# Residue replacements in a minibinder against a bacterial CRM domain-containing protein

The target was a CRM domain-containing protein from bacteria.

Target sequence: MLTGKQKRHLRALGHSLKPIIQIGKKEIEEALINEVNAALEHHELIKVKLLESCMLDKHESSEMLARACNAQVAQILGRTFLLYRPAETPVIVLPAAAKPARAQS

Starting binder sequence: DEEKEIEREKRKIKLFIVVIQYQLRQLKKKYKKKNPELAKKIDRALKIFEKKYKAIENPKNFEEVFSFYSKLINLLIREIAEILKLANQ

Backbone model:
């Protein structure tokens, strides 16, 4: 799971990215999932755009696509979202996670 | 507004089915040589999901959408449980 600090780092990196995956009227099919997986293998962090012709909700589609690709959503902004999946040897270096602490009731 | 909500729920169901089918195909690839019985079970599950997806083409109201969704969830629980049993042998 990404921490808030890690998400902020990824958002900063993603600011200048162009969306290389576009979801249109065909919505999410297996071919799109394969395309996303291939992009994540090459780039670790990618930007996905929901075209105006896409009727999918951005929160549901980003969550489901992230699950299908074993990736995490780093940002949802307008009709774009960032997906992150580290390579086996990560190129993107995330800030270290703080020591985990559980909230007590 | 009911028609818009029905179409939105149909899109959710379609998305859910597509993701499940994709994950099952990846699992089939993983076990094709190691456990051919598991791969056959996964193939049968994929055919069942394809058939169930076709059955939701034109729901008339939320009750039909909810009924389909409930049946799909029960099918998923049953089929995944069987697949996991075979994978843990």
């Amino acid at each position: 799971m990404l921490t808030g600090k890690q998400k902020r780092h990824l958002r900063a990196l993603g600011h200048s990215l162009k969306p290389i995956i576009q979801i249109g009227k065909k919505e999410i099919e297996e071919a799109l999932i394969n395309e996303v997986n291939a992009a994540l293998e090459h780039h670790e962090l990618i930007k996905v755009k929901l075209l105006e012709s896409c009727m999918l909700d951005k929160h549901e589609s980003s969550e489901m696509l992230a699950r299908a690709c074993n990736a995490q959503v780093a940002q949802i902004l307008g009709r774009t979202f960032l997906l992150y999946r580290p390579a086996e040897t990560p190129v993107i270096v995330l800030p270290a996670a703080a020591k985990p602490a559980r909230a007590q009731s | 507004d009911e028609e818009k909500e029905i179409e939105r729920e149909k899109r959710k169901i379609k998305l859910f089915i597509v993701v499940i089918q994709y994950q099952l195909r990846q699992l089939k690839k993983k076990y094709k040589k190691k456990n051919p019985e598991l791969a056959k079970k996964i193939d049968r599950a994929l055919k069942i999901f394809e058939k169930k997806y076709k059955a939701i083409e034109n729901p008339k109201n939320f009750e039909e959408v909810f009924s389909f969704y409930s049946k799909l969830i029960n099918l998923l629980i049953r089929e995944i449980a069987e697949i996991l049993k075979l994978a843990n042998q």

All structures and binding effects described here were predicted by computation, and none was measured.

## R11A + L15N + Y22F

The mutant R11A + L15N + Y22F underperformed in silico against the starting design, which remained the template, the best design so far. On binder helix 1, R11 had formed a salt bridge with target E27 and rested on M55 and L56. Binder L15 had contacted target I28 and M64, while binder Y22 lay against target E30 and I33 and hydrogen-bonded to N34 and N37. The mutant could not be placed reliably. Losing a charge, a hydrophobic side chain or a hydroxyl could each have contributed.

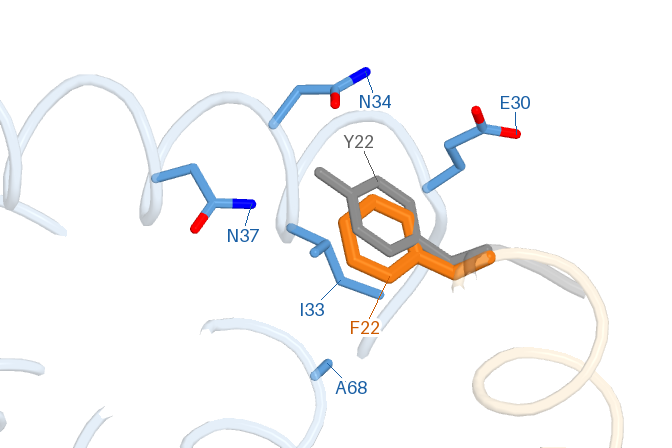
Y22F, overlaid on the template's pose near target E30, I33, N34 and N37, with the old side chain gray, the new one orange and target residues blue. In every panel, a dashed line is a polar contact in that particular model; the text follows the consensus of the predictions, so the two can differ.

## K12Q + V18A + Y22R

Predicted affinity fell with K12Q + V18A + Y22R. In the template, K12 had paired with target E60, and binder V18 had touched target E29. No dependable pose emerged, so it could only be inferred that neutralizing the lysine, shortening the valine or removing the tyrosine ring cost helix 1 useful contacts.

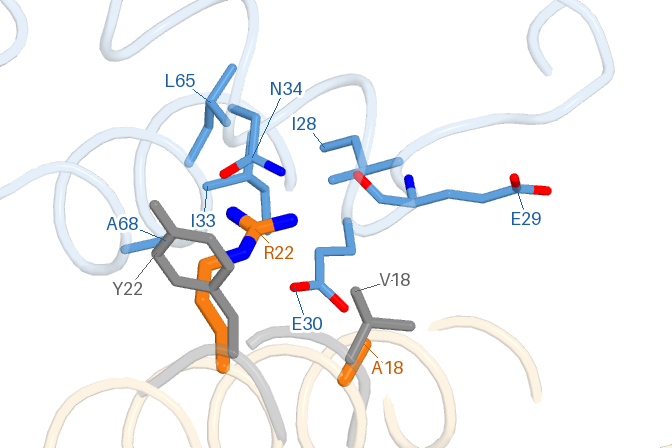
Y22R and V18A, superimposed on the template's pose beside target E29, E30, I33 and N34.

## V18T + Q23E + F66K

V18T + Q23E + F66K was far superior by the score and became the template. On helix 1, Q23 had only grazed target R67 and A68, whereas E23 lay against R67 and formed a salt bridge with it. Binder V19 also gained contact with that arginine. T18 kept the valine's contact with target E29, and position 66 on helix 3 had no lasting target contact in either form. The new charge pair was the likeliest explanation, although it was not tested alone.

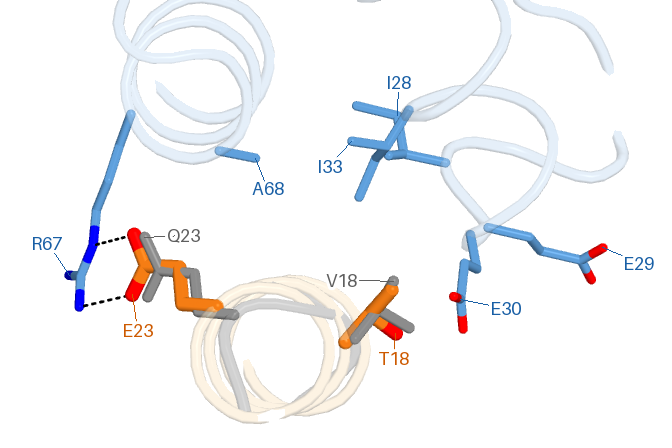
V18T and Q23E with target E29, R67 and A68.

## K52Y + Y53M + L76D

Predicted affinity rose with K52Y + Y53M + L76D, and all three replacements were carried forward. Positions 52 and 53 on helix 2 did not engage the target before or after. On helix 3, D76 formed a salt bridge with target R67 where leucine had found no stable partner, and binder F16 gained contact with target M64. A second carboxylate beside the arginine plausibly helped, though effects from helix 2 could not be excluded.

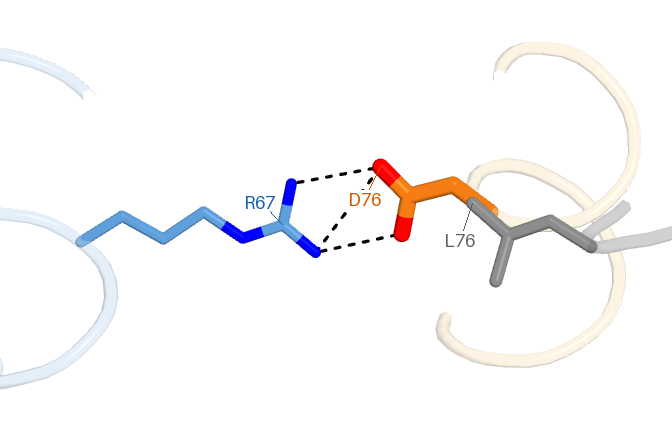
L76D beside target R67.

## R11G + K12P + E23A

The mutant R11G + K12P + E23A underperformed the template by a wide margin in silico. It removed the side chains that had contacted target M55, E60 and R67, respectively, the latter two through salt bridges, and its placement was uncertain. Glycine and proline both tend to destabilize helices, so helix 1 itself may also have suffered.

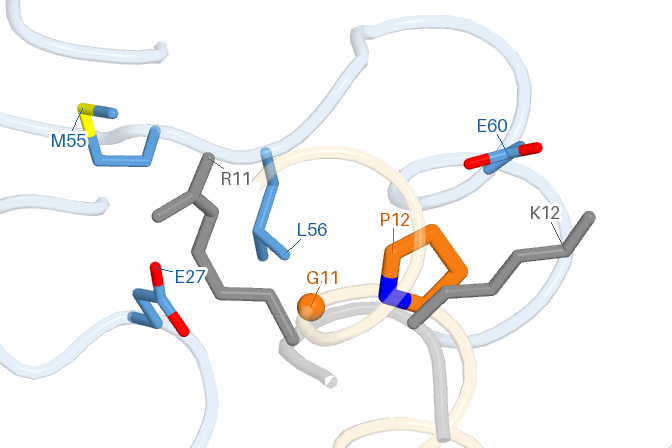
R11G and K12P near target E27, M55, L56 and E60.

## L15V + T18I + R25I

With L15V + T18I + R25I, predicted affinity fell steeply. Binder V15 retained the leucine's contacts with target I28, L56 and M64 but no longer reached S61. I18 sat against target E29, which threonine had merely brushed. Farther along helix 1, I25 lost the salt bridge that arginine had made with target E30. The shorter reach at 15 and the missing charge at 25 were both plausible causes.

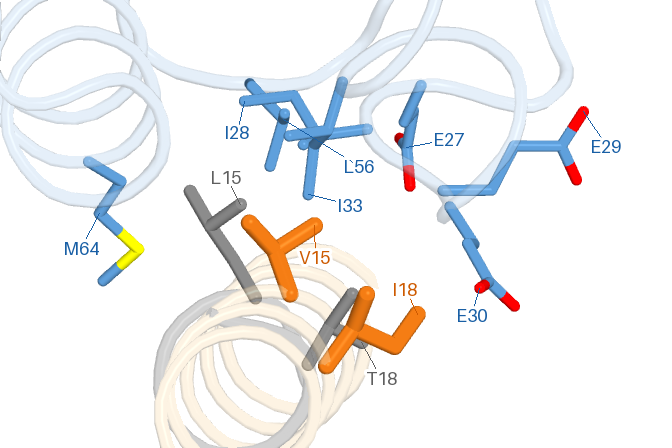
L15V and T18I among target I28, E29, L56 and M64.

## R11I

R11I alone was inferior by the score. The template's arginine had leaned on target M55, and isoleucine touched both M55 and L56, so packing did not explain the decline. The lost positive charge may have mattered near target E27, the arginine's partner in the starting design.

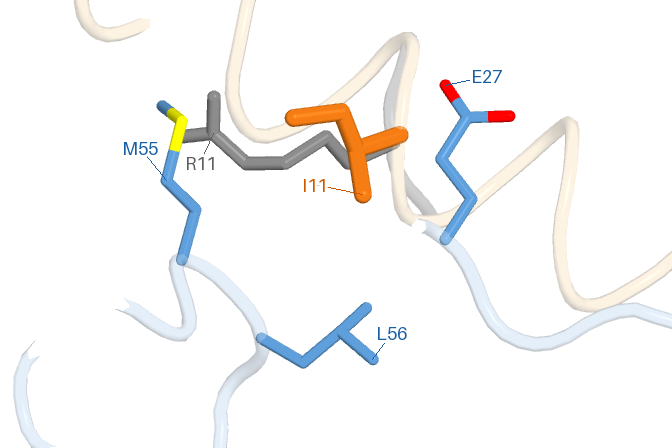
R11I with target E27, M55 and L56.

## L15V + F16M + R25A

The combination L15V + F16M + R25A greatly underperformed in silico. Binder V15 again fell short of target S61, M16 preserved the phenylalanine's contact with target M64, and A25 gave up the salt bridge to target E30. Two strongly disfavored mutants thus shared L15V and the loss of R25, but neither separated their effects.

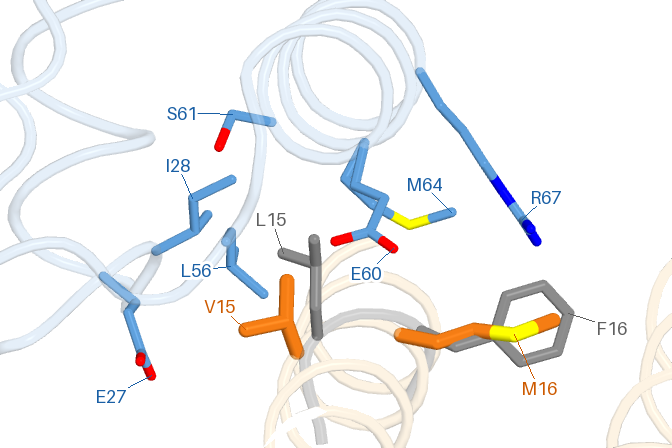
L15V and F16M near target I28, L56, S61 and M64.

## V19Y

Predicted affinity fell sharply with the single replacement V19Y. On helix 1, the valine had nestled against target M64, R67 and A68, all on one helix. The mutant yielded no trustworthy binding arrangement, suggesting that the much larger tyrosine did not fit where the two helices met.

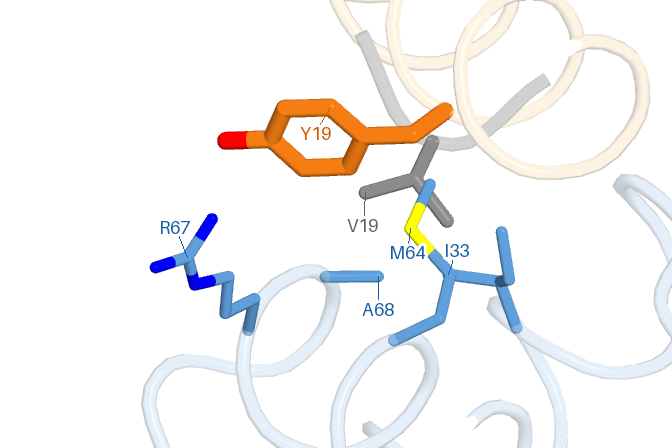
V19Y among target I33, M64, R67 and A68.

## I80G

I80G outperformed the template in silico and was retained. Neither isoleucine nor glycine at this helix 3 position made persistent contact with the target. The contacts therefore left the gain unexplained, and glycine would ordinarily be a poor helix former.

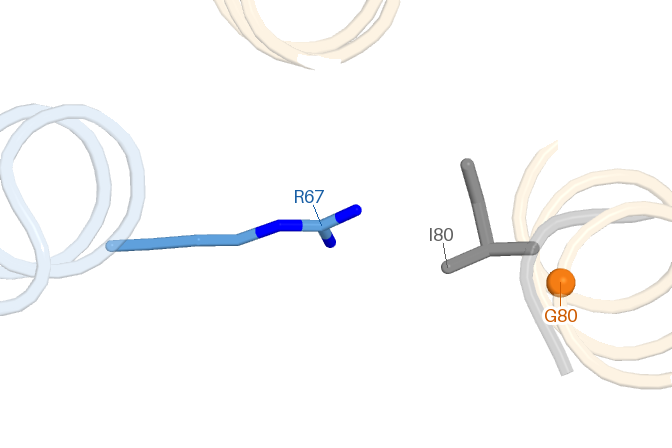
I80G shown with target R67.

## E7Q

E7Q left predicted affinity essentially unchanged and was not adopted. This position, early in helix 1, had no consistent target partner as either an acid or an amide, which fitted the neutral result.

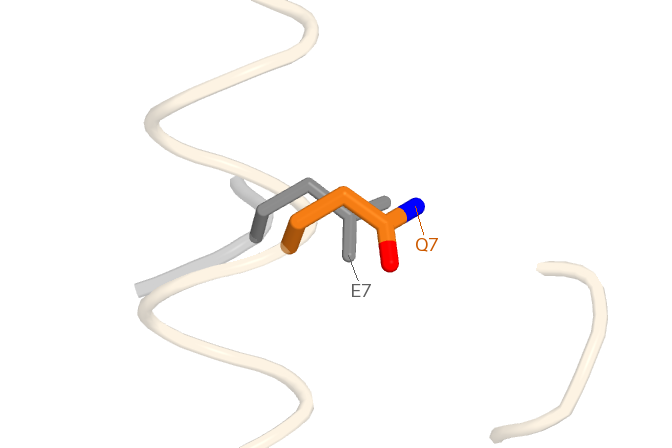
E7Q, with no target residue near enough to be drawn.

## R11W + L15D + I20V

By the score, R11W + L15D + I20V was far inferior. In this template, R11 had paired with target E27 and touched M55, binder L15 had rested among target I28, L56 and M64, and binder I20 had skimmed target R67. The mutant's pose was unreliable. Putting a carboxylate against a hydrophobic patch was probably costly, and losing the arginine may have added to the penalty.

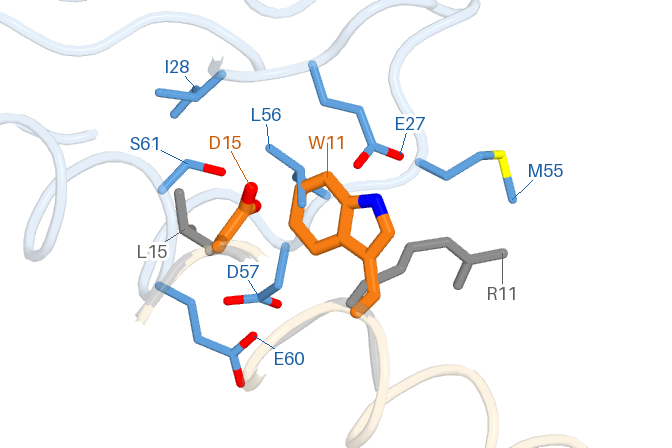
L15D and R11W, overlaid on the template's pose near target E27, I28, M55 and L56.

## I20V + I42A

Predicted affinity rose with I20V + I42A, making this mutant the template. On helix 1, V20 only grazed target R67, as isoleucine had, while position 42 on helix 2 remained without a regular target contact. Both side chains became smaller and might have altered the binder's own packing, but the interface offered no clear explanation.

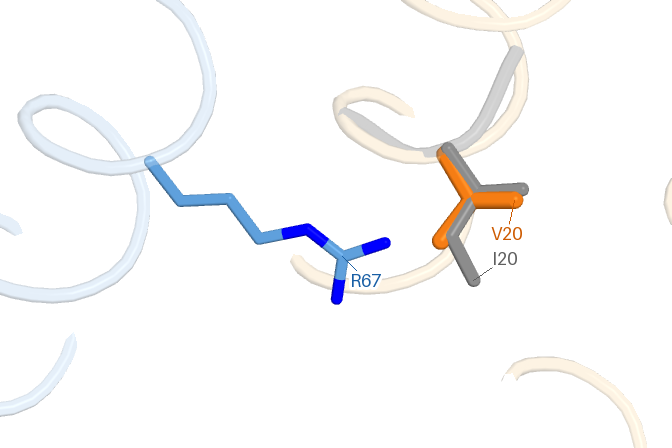
I20V beside target R67.

## K12E

The charge reversal K12E underperformed in silico. Lysine had lain against target E60, and glutamate stayed there, bringing two negative charges together. Repulsion was the probable cause, and a contact gained between binder L15 and target L56 did not make up for it.

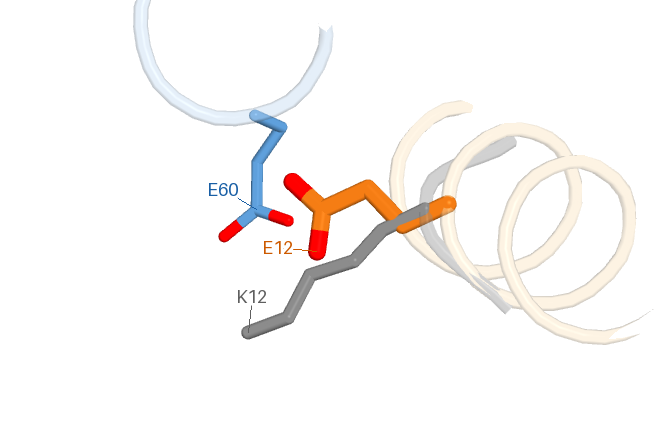
K12E beside target E60.

## R8I + R11V + D76M

R8I + R11V + D76M brought a large fall in predicted affinity. Binder R8 on helix 1 and D76 on helix 3 had formed salt bridges with target E60 and R67, respectively, while binder R11 had contacted target M55. The mutant could not be positioned with confidence. Its hydrophobic side chains could supply neither charge pair, a likely reason for the loss.

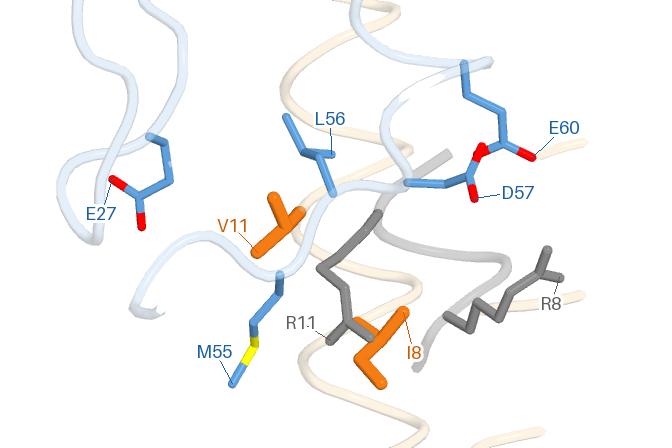
R11V and R8I near target E27, M55, L56 and E60.

## R11Y

R11Y was markedly inferior by the score. Tyrosine kept the arginine's contact with target M55. Elsewhere, binder E7 gained contact with that methionine, and binder K12 and K14 gained salt bridges with target E60 and E27, respectively, while binder Y22 lost its hydrogen bond to target N34. These mixed changes did not readily explain so large a decline, though, as with R11I, losing the arginine's charge may have contributed.

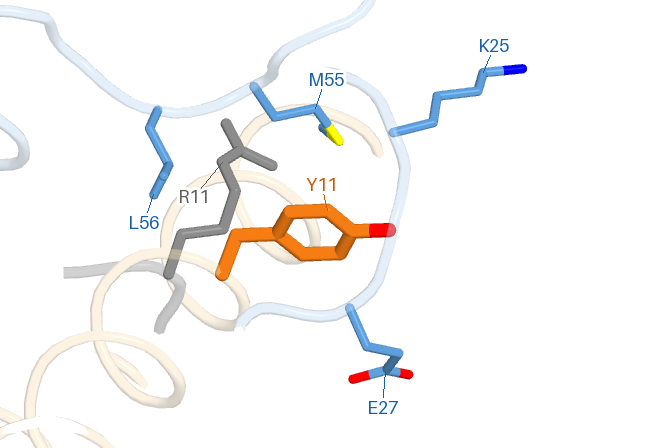
R11Y with target K25, E27, M55 and L56.

## The final design and the target's preferences

The best design was the I20V + I42A mutant, which in full carried V18T + I20V + Q23E + I42A + K52Y + Y53M + F66K + L76D + I80G. It far outperformed the starting design in silico, and its interface was predicted with confidence.

Final binder sequence: DEEKEIEREKRKIKLFITVVQYELRQLKKKYKKKNPELAKKADRALKIFEKYMKAIENPKNFEEVKSFYSKLINLDIREGAEILKLANQ

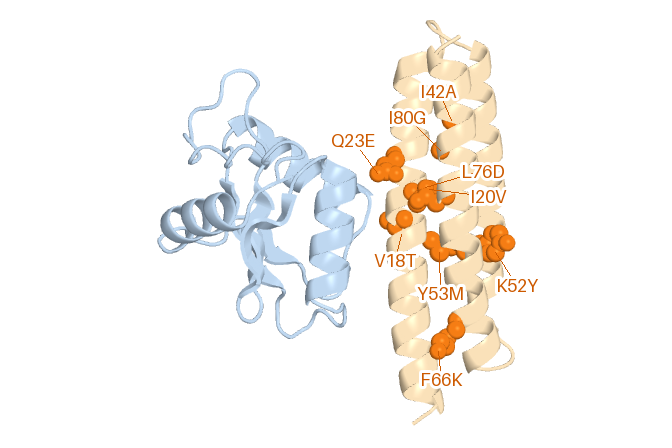
The whole final complex, with the target pale blue, the binder pale orange and side chains that differ from the start as orange spheres.

The predictions favored an interface carried by binder helix 1, with a hydrophobic center: L15 against target I28 and M64, F16 against target M64, and a compact V19 against target M64, R67 and A68. Binder Y22 supplied a ring for target E30 and I33 and hydrogen bonds to target N34 and N37.

Around that center, they favored complementary charges: binder R8 and K12 near target E60, binder R25 opposite target E30, and binder E23 and D76 beside target R67. At binder position 11, by target M55 and E27, arginine was preferred to isoleucine or tyrosine. Among these positions, only 11, 12 and 19 were tested singly, so the other preferences were less certain.

The changes to avoid, by these predictions, were a bulky ring at 19, an acid at 12 and loss of arginine at 11. Combined replacements also argued against shorter or polar side chains at 15, replacing Y22, removing the flanking salt bridges, and placing glycine or proline in helix 1.